Interface edits in a minibinder against a Streptococcus DJ-1/PfpI domain-containing protein

Target sequence: MKKVLCIIYPNFSLYEITTLTSTLALSFDITIDYVASENSIVVSEDGLSCQPTKTLNQIRIEDYSCVILPGMVNIGPALQDEKLISFLRSLNEQDILIAAISSSGKFQSKSCPAR

Starting binder, 87 residues: SEVVLELDVVFSGANADDPIFFAVLEGLSRQLLAQLADMPGVDVVRATIRVQTKEERDLAKSVFEQRGLDVEVLSDTSIRVSVRRAN

A model of the two together, with the target as the first chain:
Amino acid sequence: MKKVLCIIYPNFSLYEITTLTSTLALSFDITIDYVASENSIVVSEDGLSCQPTKTLNQIRIEDYSCVILPGMVNIGPALQDEKLISFLRSLNEQDILIAAISSSGKFQSKSCPAR
Amino acid sequence: SEVVLELDVVFSGANADDPIFFAVLEGLSRQLLAQLADMPGVDVVRATIRVQTKEERDLAKSVFEQRGLDVEVLSDTSIRVSVRRAN
Repeated sequence: MKKVLCIIYPNFSLYEITTLTSTLALSFDITIDYVASENSIVVSEDGLSCQPTKTLNQIRIEDYSCVILPGMVNIGPALQDEKLISFLRSLNEQDILIAAISSSGKFQSKSCPAR
Repeated sequence: SEVVLELDVVFSGANADDPIFFAVLEGLSRQLLAQLADMPGVDVVRATIRVQTKEERDLAKSVFEQRGLDVEVLSDTSIRVSVRRAN
């Protein structure tokens, strides 16, 4: 089975993906590259400093069977990264599985439905 | 009052016969169970899973049900998966 490409970017949500990536790596023996647009530390939404394993310039998409896109509370800064946006647009031309994941917390009560 | 952790997962390029799709679905099933187990303040973990075809939807439903998750079919291309804290 080919590798998995997990995109990371400033303020990405580690929590949304860690058990998924652990399962792929440890149970399915799949190599995961954590890829950023630049070779610099990416800080997750909850403050963990992550060194990318590769940058967008260093990967060949044909080496991967899946792209994982973690979410964030505010995607705005990622939308300013032209290298990342160009890469994401190019994925629509590929025959590759893409899993886009996002999360939110909700509080629900009997008298006030969650938004 | 009930605290719900909710995820949205959107798949594209999926293929029900591709082993990677099964592996990702299995990983997501484990993640939902682990999130409930690891967060004692959360009463329900729930995910909306969107796919491209009914065949993909049926496979996703089957994988999640095999792990004991509750699955509600929302459409030909979407399901809601949930797990609730036991008493």

The site has two parts. The binder's first strand pairs backbone to backbone with the target segment from I98 to Q108. The binder's first helix lies against target residues from Y15 to F28, and its near end reaches target C66 and L97. All structures and binding changes here come from a computational model that evaluates predicted interfaces; none is measured.

Edits are always in the binder. Each variant is built on and compared with the reference, the best design so far, which is initially the starting binder.

1. The edits are D to N at position 8 and G to H at position 13. Binder D8 pairs through its backbone with target S102, and G13, in a loop, grazes target I96 and L97. The variant is predicted to bind on par with the reference and is not kept. Both new residues make the same contacts as the old ones, as might be expected where the main chain does the bonding.

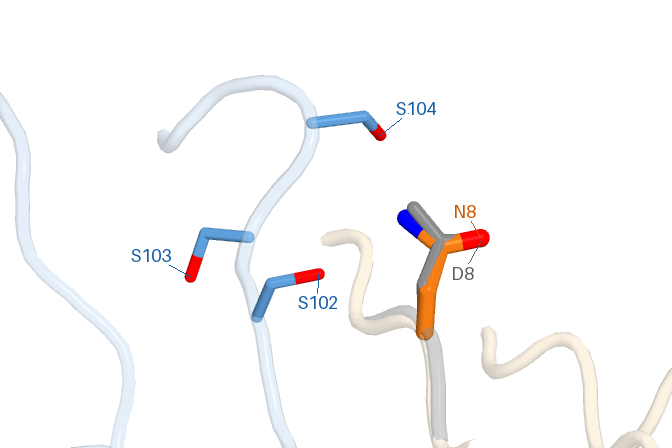
D to N at position 8 beside target S102, S103 and S104, with the old side chain gray, the new one orange and target residues blue. Dashes in these pictures mark polar contacts in a single prediction; a bond that most other predictions lack is treated as absent in the text.

2. E becomes H at strand position 6, and L becomes R at helix position 28. Binder E6 has a salt bridge to target K106 and a backbone bond to target S104; L28 lightly touches target L20 and I101. The pair is predicted to disfavor complex formation and is dropped. H6 keeps only the backbone bond, while R28 bonds to the target E16 backbone and rests on target I101. The lost salt bridge or a charge placed among hydrophobic groups could be responsible.

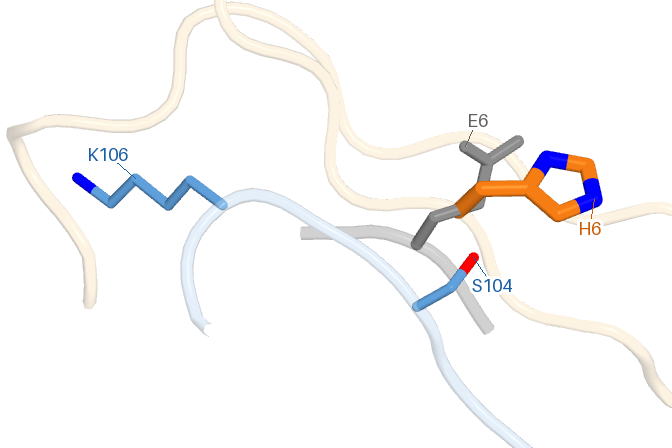
E to H at position 6, with target S104 and K106.

3. The edits are E to N at position 6 and Q to M at position 35. Binder E6 engages target S104 and K106, and Q35, in the helix, lies against target Y15. The variant shows better predicted binding and becomes the reference. N6 trades its former contacts for target F107, and M35 covers target Y15 and E16. Nearby, binder Q31 gains hydrogen bonds to the target backbone at Y15 and T18, and binder A34 meets target T19. A better seated helix may explain the gain, though neither edit is isolated. The salt bridge appears dispensable.

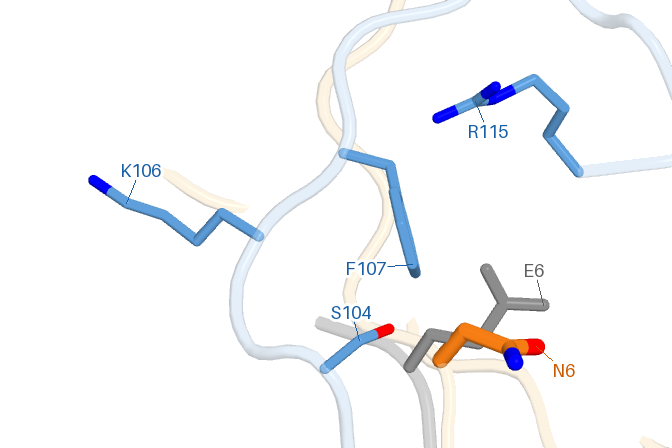
E to N at position 6, with target S104, K106, F107 and R115.

4. V becomes T at position 10, and S becomes K at position 12. These strand residues pair with the backbone of target A100 and I98, respectively. Modelled binding remains comparable, so the reference stands. Both pairings persist, and K12 adds a hydrogen bond to target N92, which brings no evident net benefit in this combination.

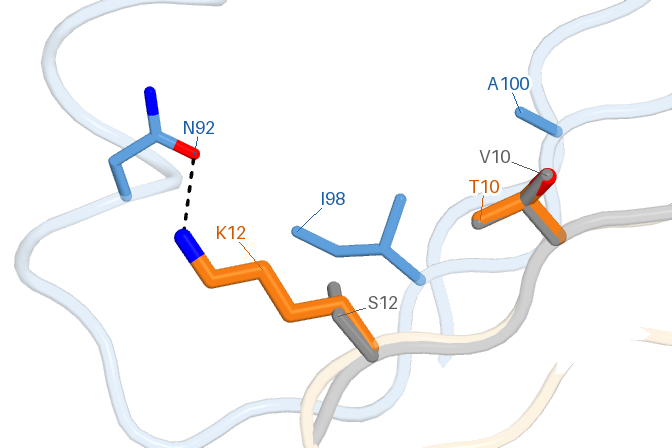
S to K at position 12 and V to T at position 10, with target N92, I98 and A100.

5. The strand takes L to I at position 7 and F to Y at position 11. Binder L7 contacts target S103, and F11 sits against target L97 and A99. The variant is predicted to bind far more loosely than the reference and is discarded. The new residues keep the same partners, so the contacts do not explain the loss. Burying a tyrosine hydroxyl in a nonpolar patch, or a poor fit of branched isoleucine, is a possible cause.

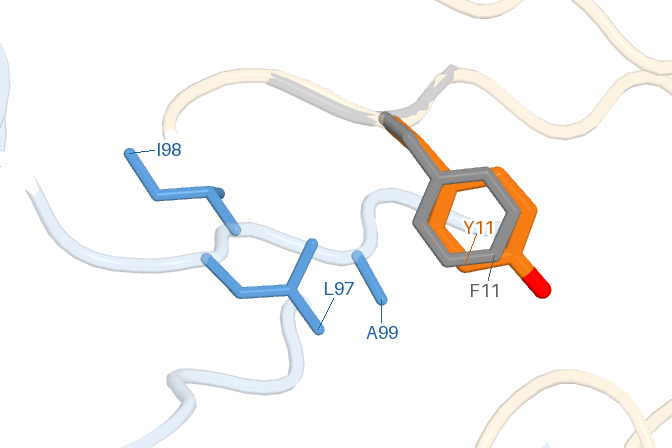
F to Y at position 11, with target L97, I98 and A99.

6. The edits are S to D at position 1 and V to I at position 4. In the current reference, terminal S1 touches target K110, and V4, in the strand, pairs with the target F107 backbone. The edits are expected to leave complex formation essentially unaffected and are not kept. D1 only brushes target S109, and the backbone bond of I4 moves to target Q108. This end of the binder seems able to shift at little cost.

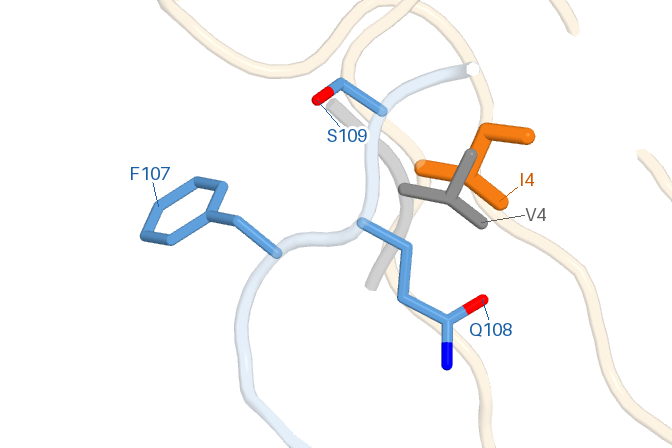
V to I at position 4, with target F107, Q108 and S109.

7. L becomes M at position 7, and S becomes K at position 12. Along the strand, L7 rests on target S103 and S12 pairs with target I98. The variant shows better computed binding and becomes the reference. M7 stays on target S103, while K12 keeps the pairing, lies along target I98 and hydrogen-bonds to target N92. Binder D8 and V10 now reach target V73, and binder M39 reaches target F107. Because K12 brings no gain in variant 4, flexible methionine may be helping the strand settle, but the second edit in that variant prevents a firm assignment.

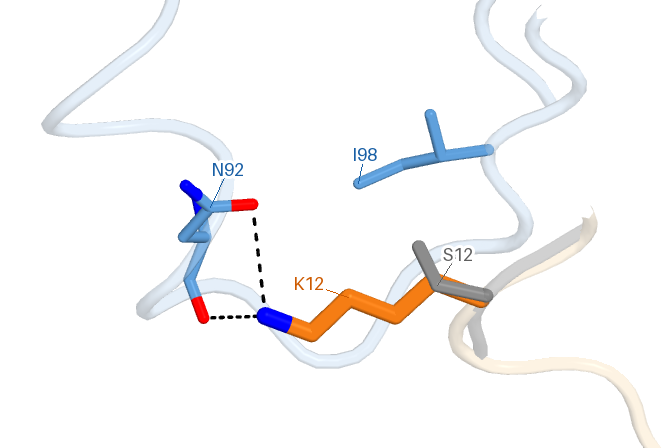
S to K at position 12, with target N92 and I98.

8. The edits are K to Y at position 12 and V to L at position 24. Binder K12 engages target N92 and I98, and V24, in the helix, meets target L24. Predicted binding deteriorates, and the reference stands. Y12 retains target I98 but loses the bond to N92. The new leucine additionally reaches target C66, I68 and L97, while binder I20 leaves target C66 and the strand leaves target V73. The extra bulk may displace neighbours more than it fills space.

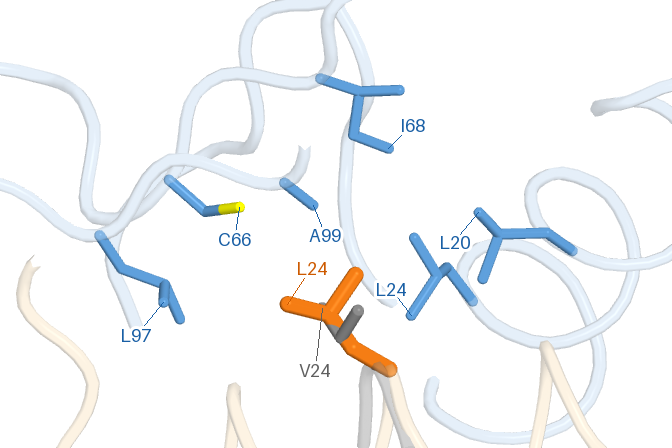
V to L at position 24, with target L20, L24, C66, I68, L97 and A99.

9. K to T at position 12 accompanies V to L at position 24, replacing the same contacts with target N92, I98 and L24. The variant is predicted to bind more loosely than the reference and is dropped. T12 keeps only its backbone pairing, and the leucine spreads as in variant 8, with the same losses elsewhere. Both variants add leucine and remove lysine, so the two effects cannot be separated.

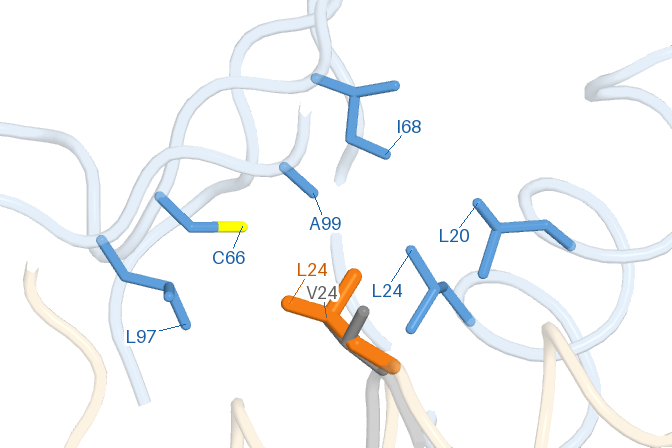
V to L at position 24 in this variant, among target L20, L24, C66, I68, L97 and A99.

10. The helix takes G to D at position 27 and D to Q at position 38. Binder G27 lies close to target T19, L20 and T23 with little contact, and D38 grazes target Y15. The pair is predicted to disfavor complex formation strongly and is discarded. D27 hydrogen-bonds to target T19, T23 and the L20 backbone, whereas Q38 has no stable partner. The strand loses contact with target V73 and L97. Forcing a carboxylate between closely spaced helices probably costs more than its hydrogen bonds return.

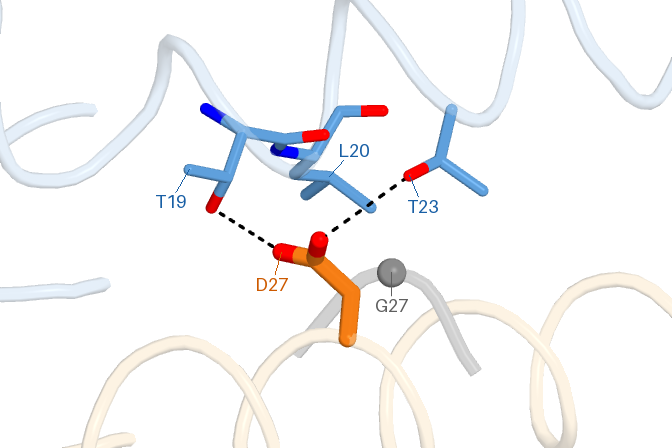
G to D at position 27, with target T19, L20 and T23.

11. E becomes P at position 26, and G becomes F at position 27. In the helix, E26 leans on target F28 and G27 faces target T19, L20 and T23. The variant shows much poorer predicted binding and is not kept. It has no reliably modelled bound arrangement, so new contacts cannot be assigned. Proline may distort the helix, and phenylalanine may not fit where glycine does.

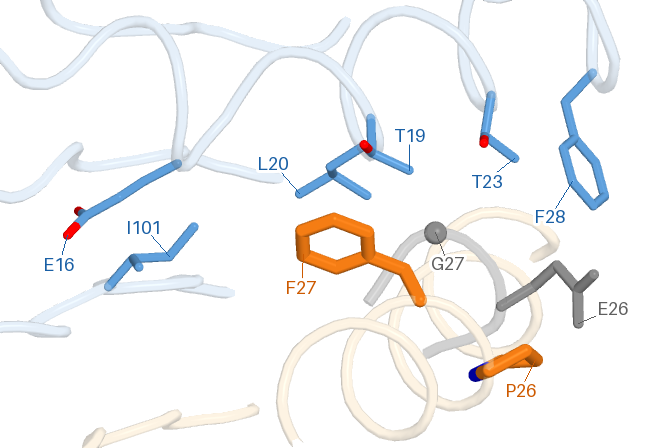
G to F at position 27 and E to P at position 26, with target E16, T19, L20, T23, F28 and I101.

12. The edits are V to T at position 24 and Q to D at position 31. Binder V24 touches target L24, and Q31, further along the helix, hydrogen-bonds to the target backbone at Y15, T18, T19 and L20. Computed binding deteriorates sharply, and the reference stands. T24 only skims its hydrophobic surroundings, and D31 holds target T19 alone. Threonine brings a hydroxyl into a nonpolar patch, and aspartate is shorter than glutamine and lacks its amide donor; either could account for the loss.

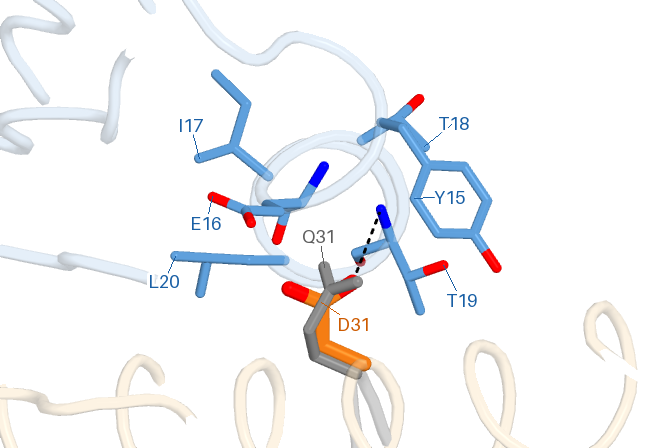
Q to D at position 31, with target Y15 through L20.

13. G becomes S at loop position 13, and F becomes L at helix position 21. Binder G13 brushes target I96 and L97, and F21 rests on target L97. The variant is predicted to bind far more weakly than the reference and is dropped. S13 meets target I96 and L21 stays on target L97, but contacts with target V73 and F107 are lost elsewhere. These changes hardly explain so large a drop; glycine's backbone freedom or the aromatic ring may matter.

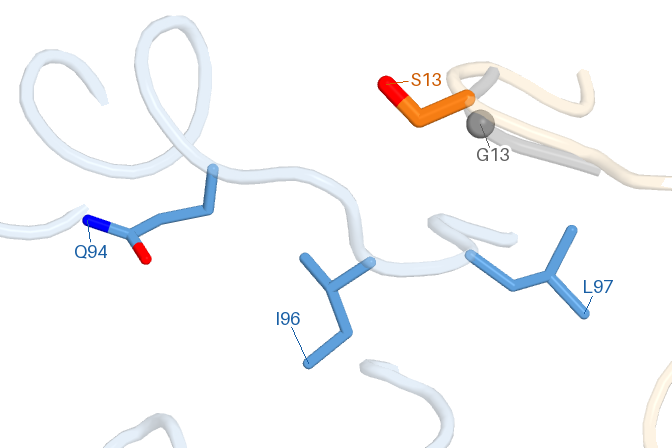
G to S at position 13, with target Q94, I96 and L97.

14. The helix takes A to W at position 23 and Q to M at position 31. Binder A23 touches target F28, and Q31 bonds to the target backbone between Y15 and L20. The edits are expected to disfavor complex formation and are not kept. W23 extends to target I30, while M31 touches target E16 and T19 without hydrogen bonds. The strand also loses target S103 and V73. As in variant 12, removal of the glutamine amide is a plausible cause, though tryptophan's bulk may contribute.

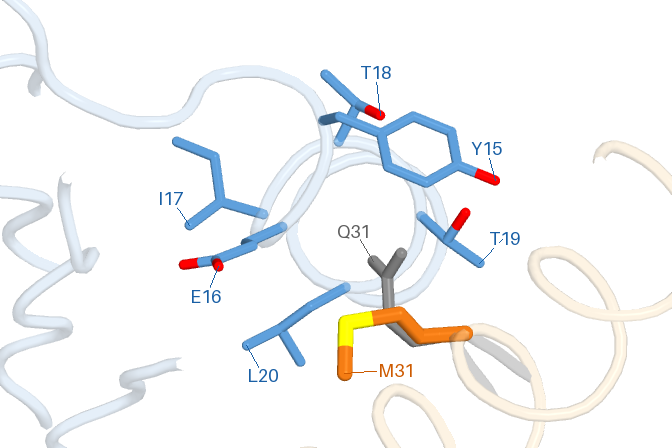
Q to M at position 31, with target Y15 through L20.

15. The edits are L to I at position 5 and M to R at position 39. Strand residue L5 scarcely touches target S104, and loop residue M39 contacts target Y15 and F107. The variant shows essentially unchanged predicted binding, so the reference stands. I5 has no persistent contact, and R39 keeps only target Y15. Both positions appear peripheral.

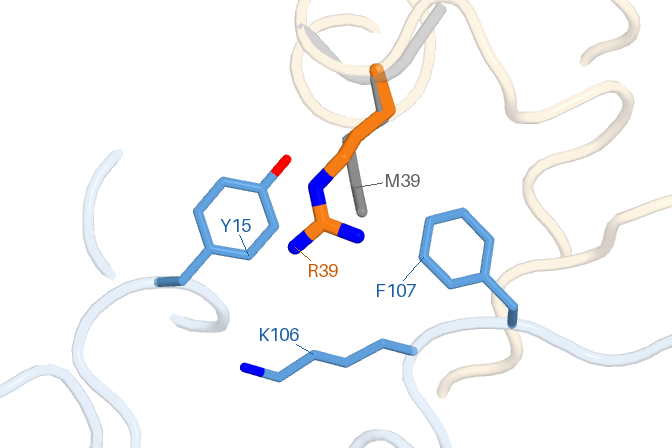
M to R at position 39, with target Y15, K106 and F107.

16. K becomes T at position 12, and R becomes P at position 30. Binder K12 engages target N92 and I98; R30, in the helix, lies on target T23 and hydrogen-bonds to target S27. Modelled binding deteriorates, and the edits are dropped. T12 retains just the backbone pairing, and P30 touches target T19 instead. The lost side-chain hydrogen bonds, or strain from a proline within the helix, probably underlie the decline.

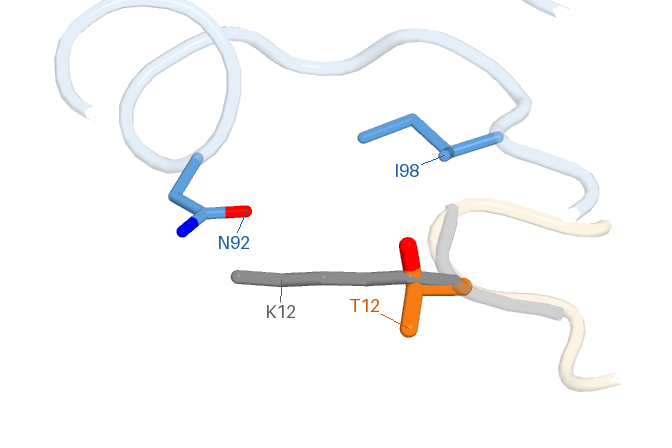
K to T at position 12, with target N92 and I98.

17. The strand takes N to F at position 6 and D to Q at position 8. In this reference, N6 pairs with target S104, while D8 pairs with target S102 and touches target V73. The variant is predicted to bind more loosely and is not kept. F6 rests on target Q108 without the backbone bond; Q8 keeps its pairing but, like binder V10, leaves target V73. Aromatic contact apparently does not compensate for a less closely held strand.

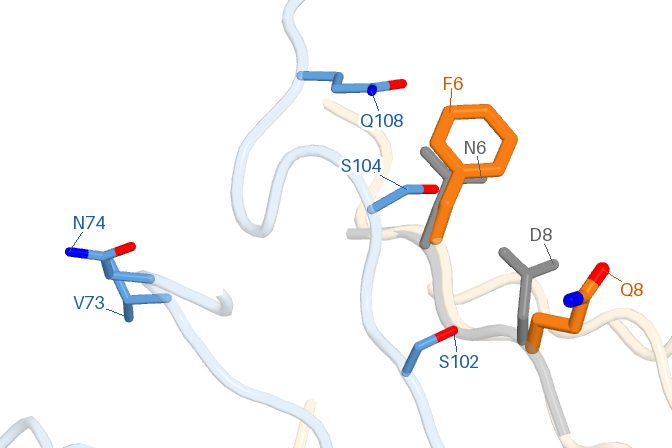
D to Q at position 8 and N to F at position 6, with target V73, N74, S102, S104 and Q108.

18. The edits are E to M at position 26 and G to Q at position 27. Binder E26 contacts target F28, and G27 skims target T19, L20 and T23. The pair is predicted to disfavor complex formation strongly and is discarded. The binder cannot be placed with confidence, leaving no contacts to interpret. This loss needs no proline, and together with variants 10 and 11 it suggests that position 27 has little room for a side chain.

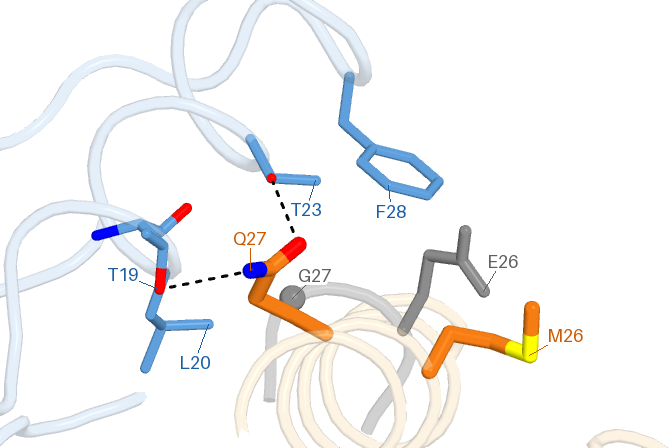
G to Q at position 27 and E to M at position 26, with target T19, L20, T23 and F28.

The best design overall is variant 7, carrying E to N at position 6, L to M at position 7, S to K at position 12 and Q to M at position 35. It is predicted to bind better than the start, and its interface is modelled with confidence.

Final binder: SEVVLNMDVVFKGANADDPIFFAVLEGLSRQLLAMLADMPGVDVVRATIRVQTKEERDLAKSVFEQRGLDVEVLSDTSIRVSVRRAN

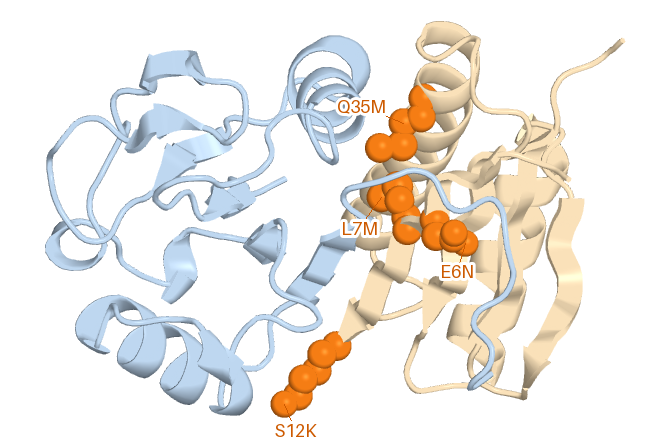
The whole final complex, with the target pale blue, the binder pale orange and side chains that differ from the start as orange spheres.

Because every variant combines two edits, preferences at single positions are inferences. The predictions favor a binder strand whose positions 6, 8, 10 and 12 pair with the target backbone at S104, S102, A100 and I98. They favor phenylalanine at 11 against target L97 and A99, and methionine at 7 together with lysine at 12, whose long side chain runs over target I98 to N92. The binder's amino terminus and position 39 appear more tolerant.

In the binder helix, the predictions favor phenylalanine at 21, a compact hydrophobic valine at 24, glycine at 27 where the helices approach closely, arginine at 30 reaching target S27, and glutamine at 31 to hydrogen-bond with the target backbone. Methionine at 35, over target Y15 and E16, is favored in combination with asparagine at 6. They argue against charged or bulky residues at 27, proline within the helix, loss of the amide at 31, larger or polar residues at 24, and an added hydroxyl at 11, even where such edits create new contacts.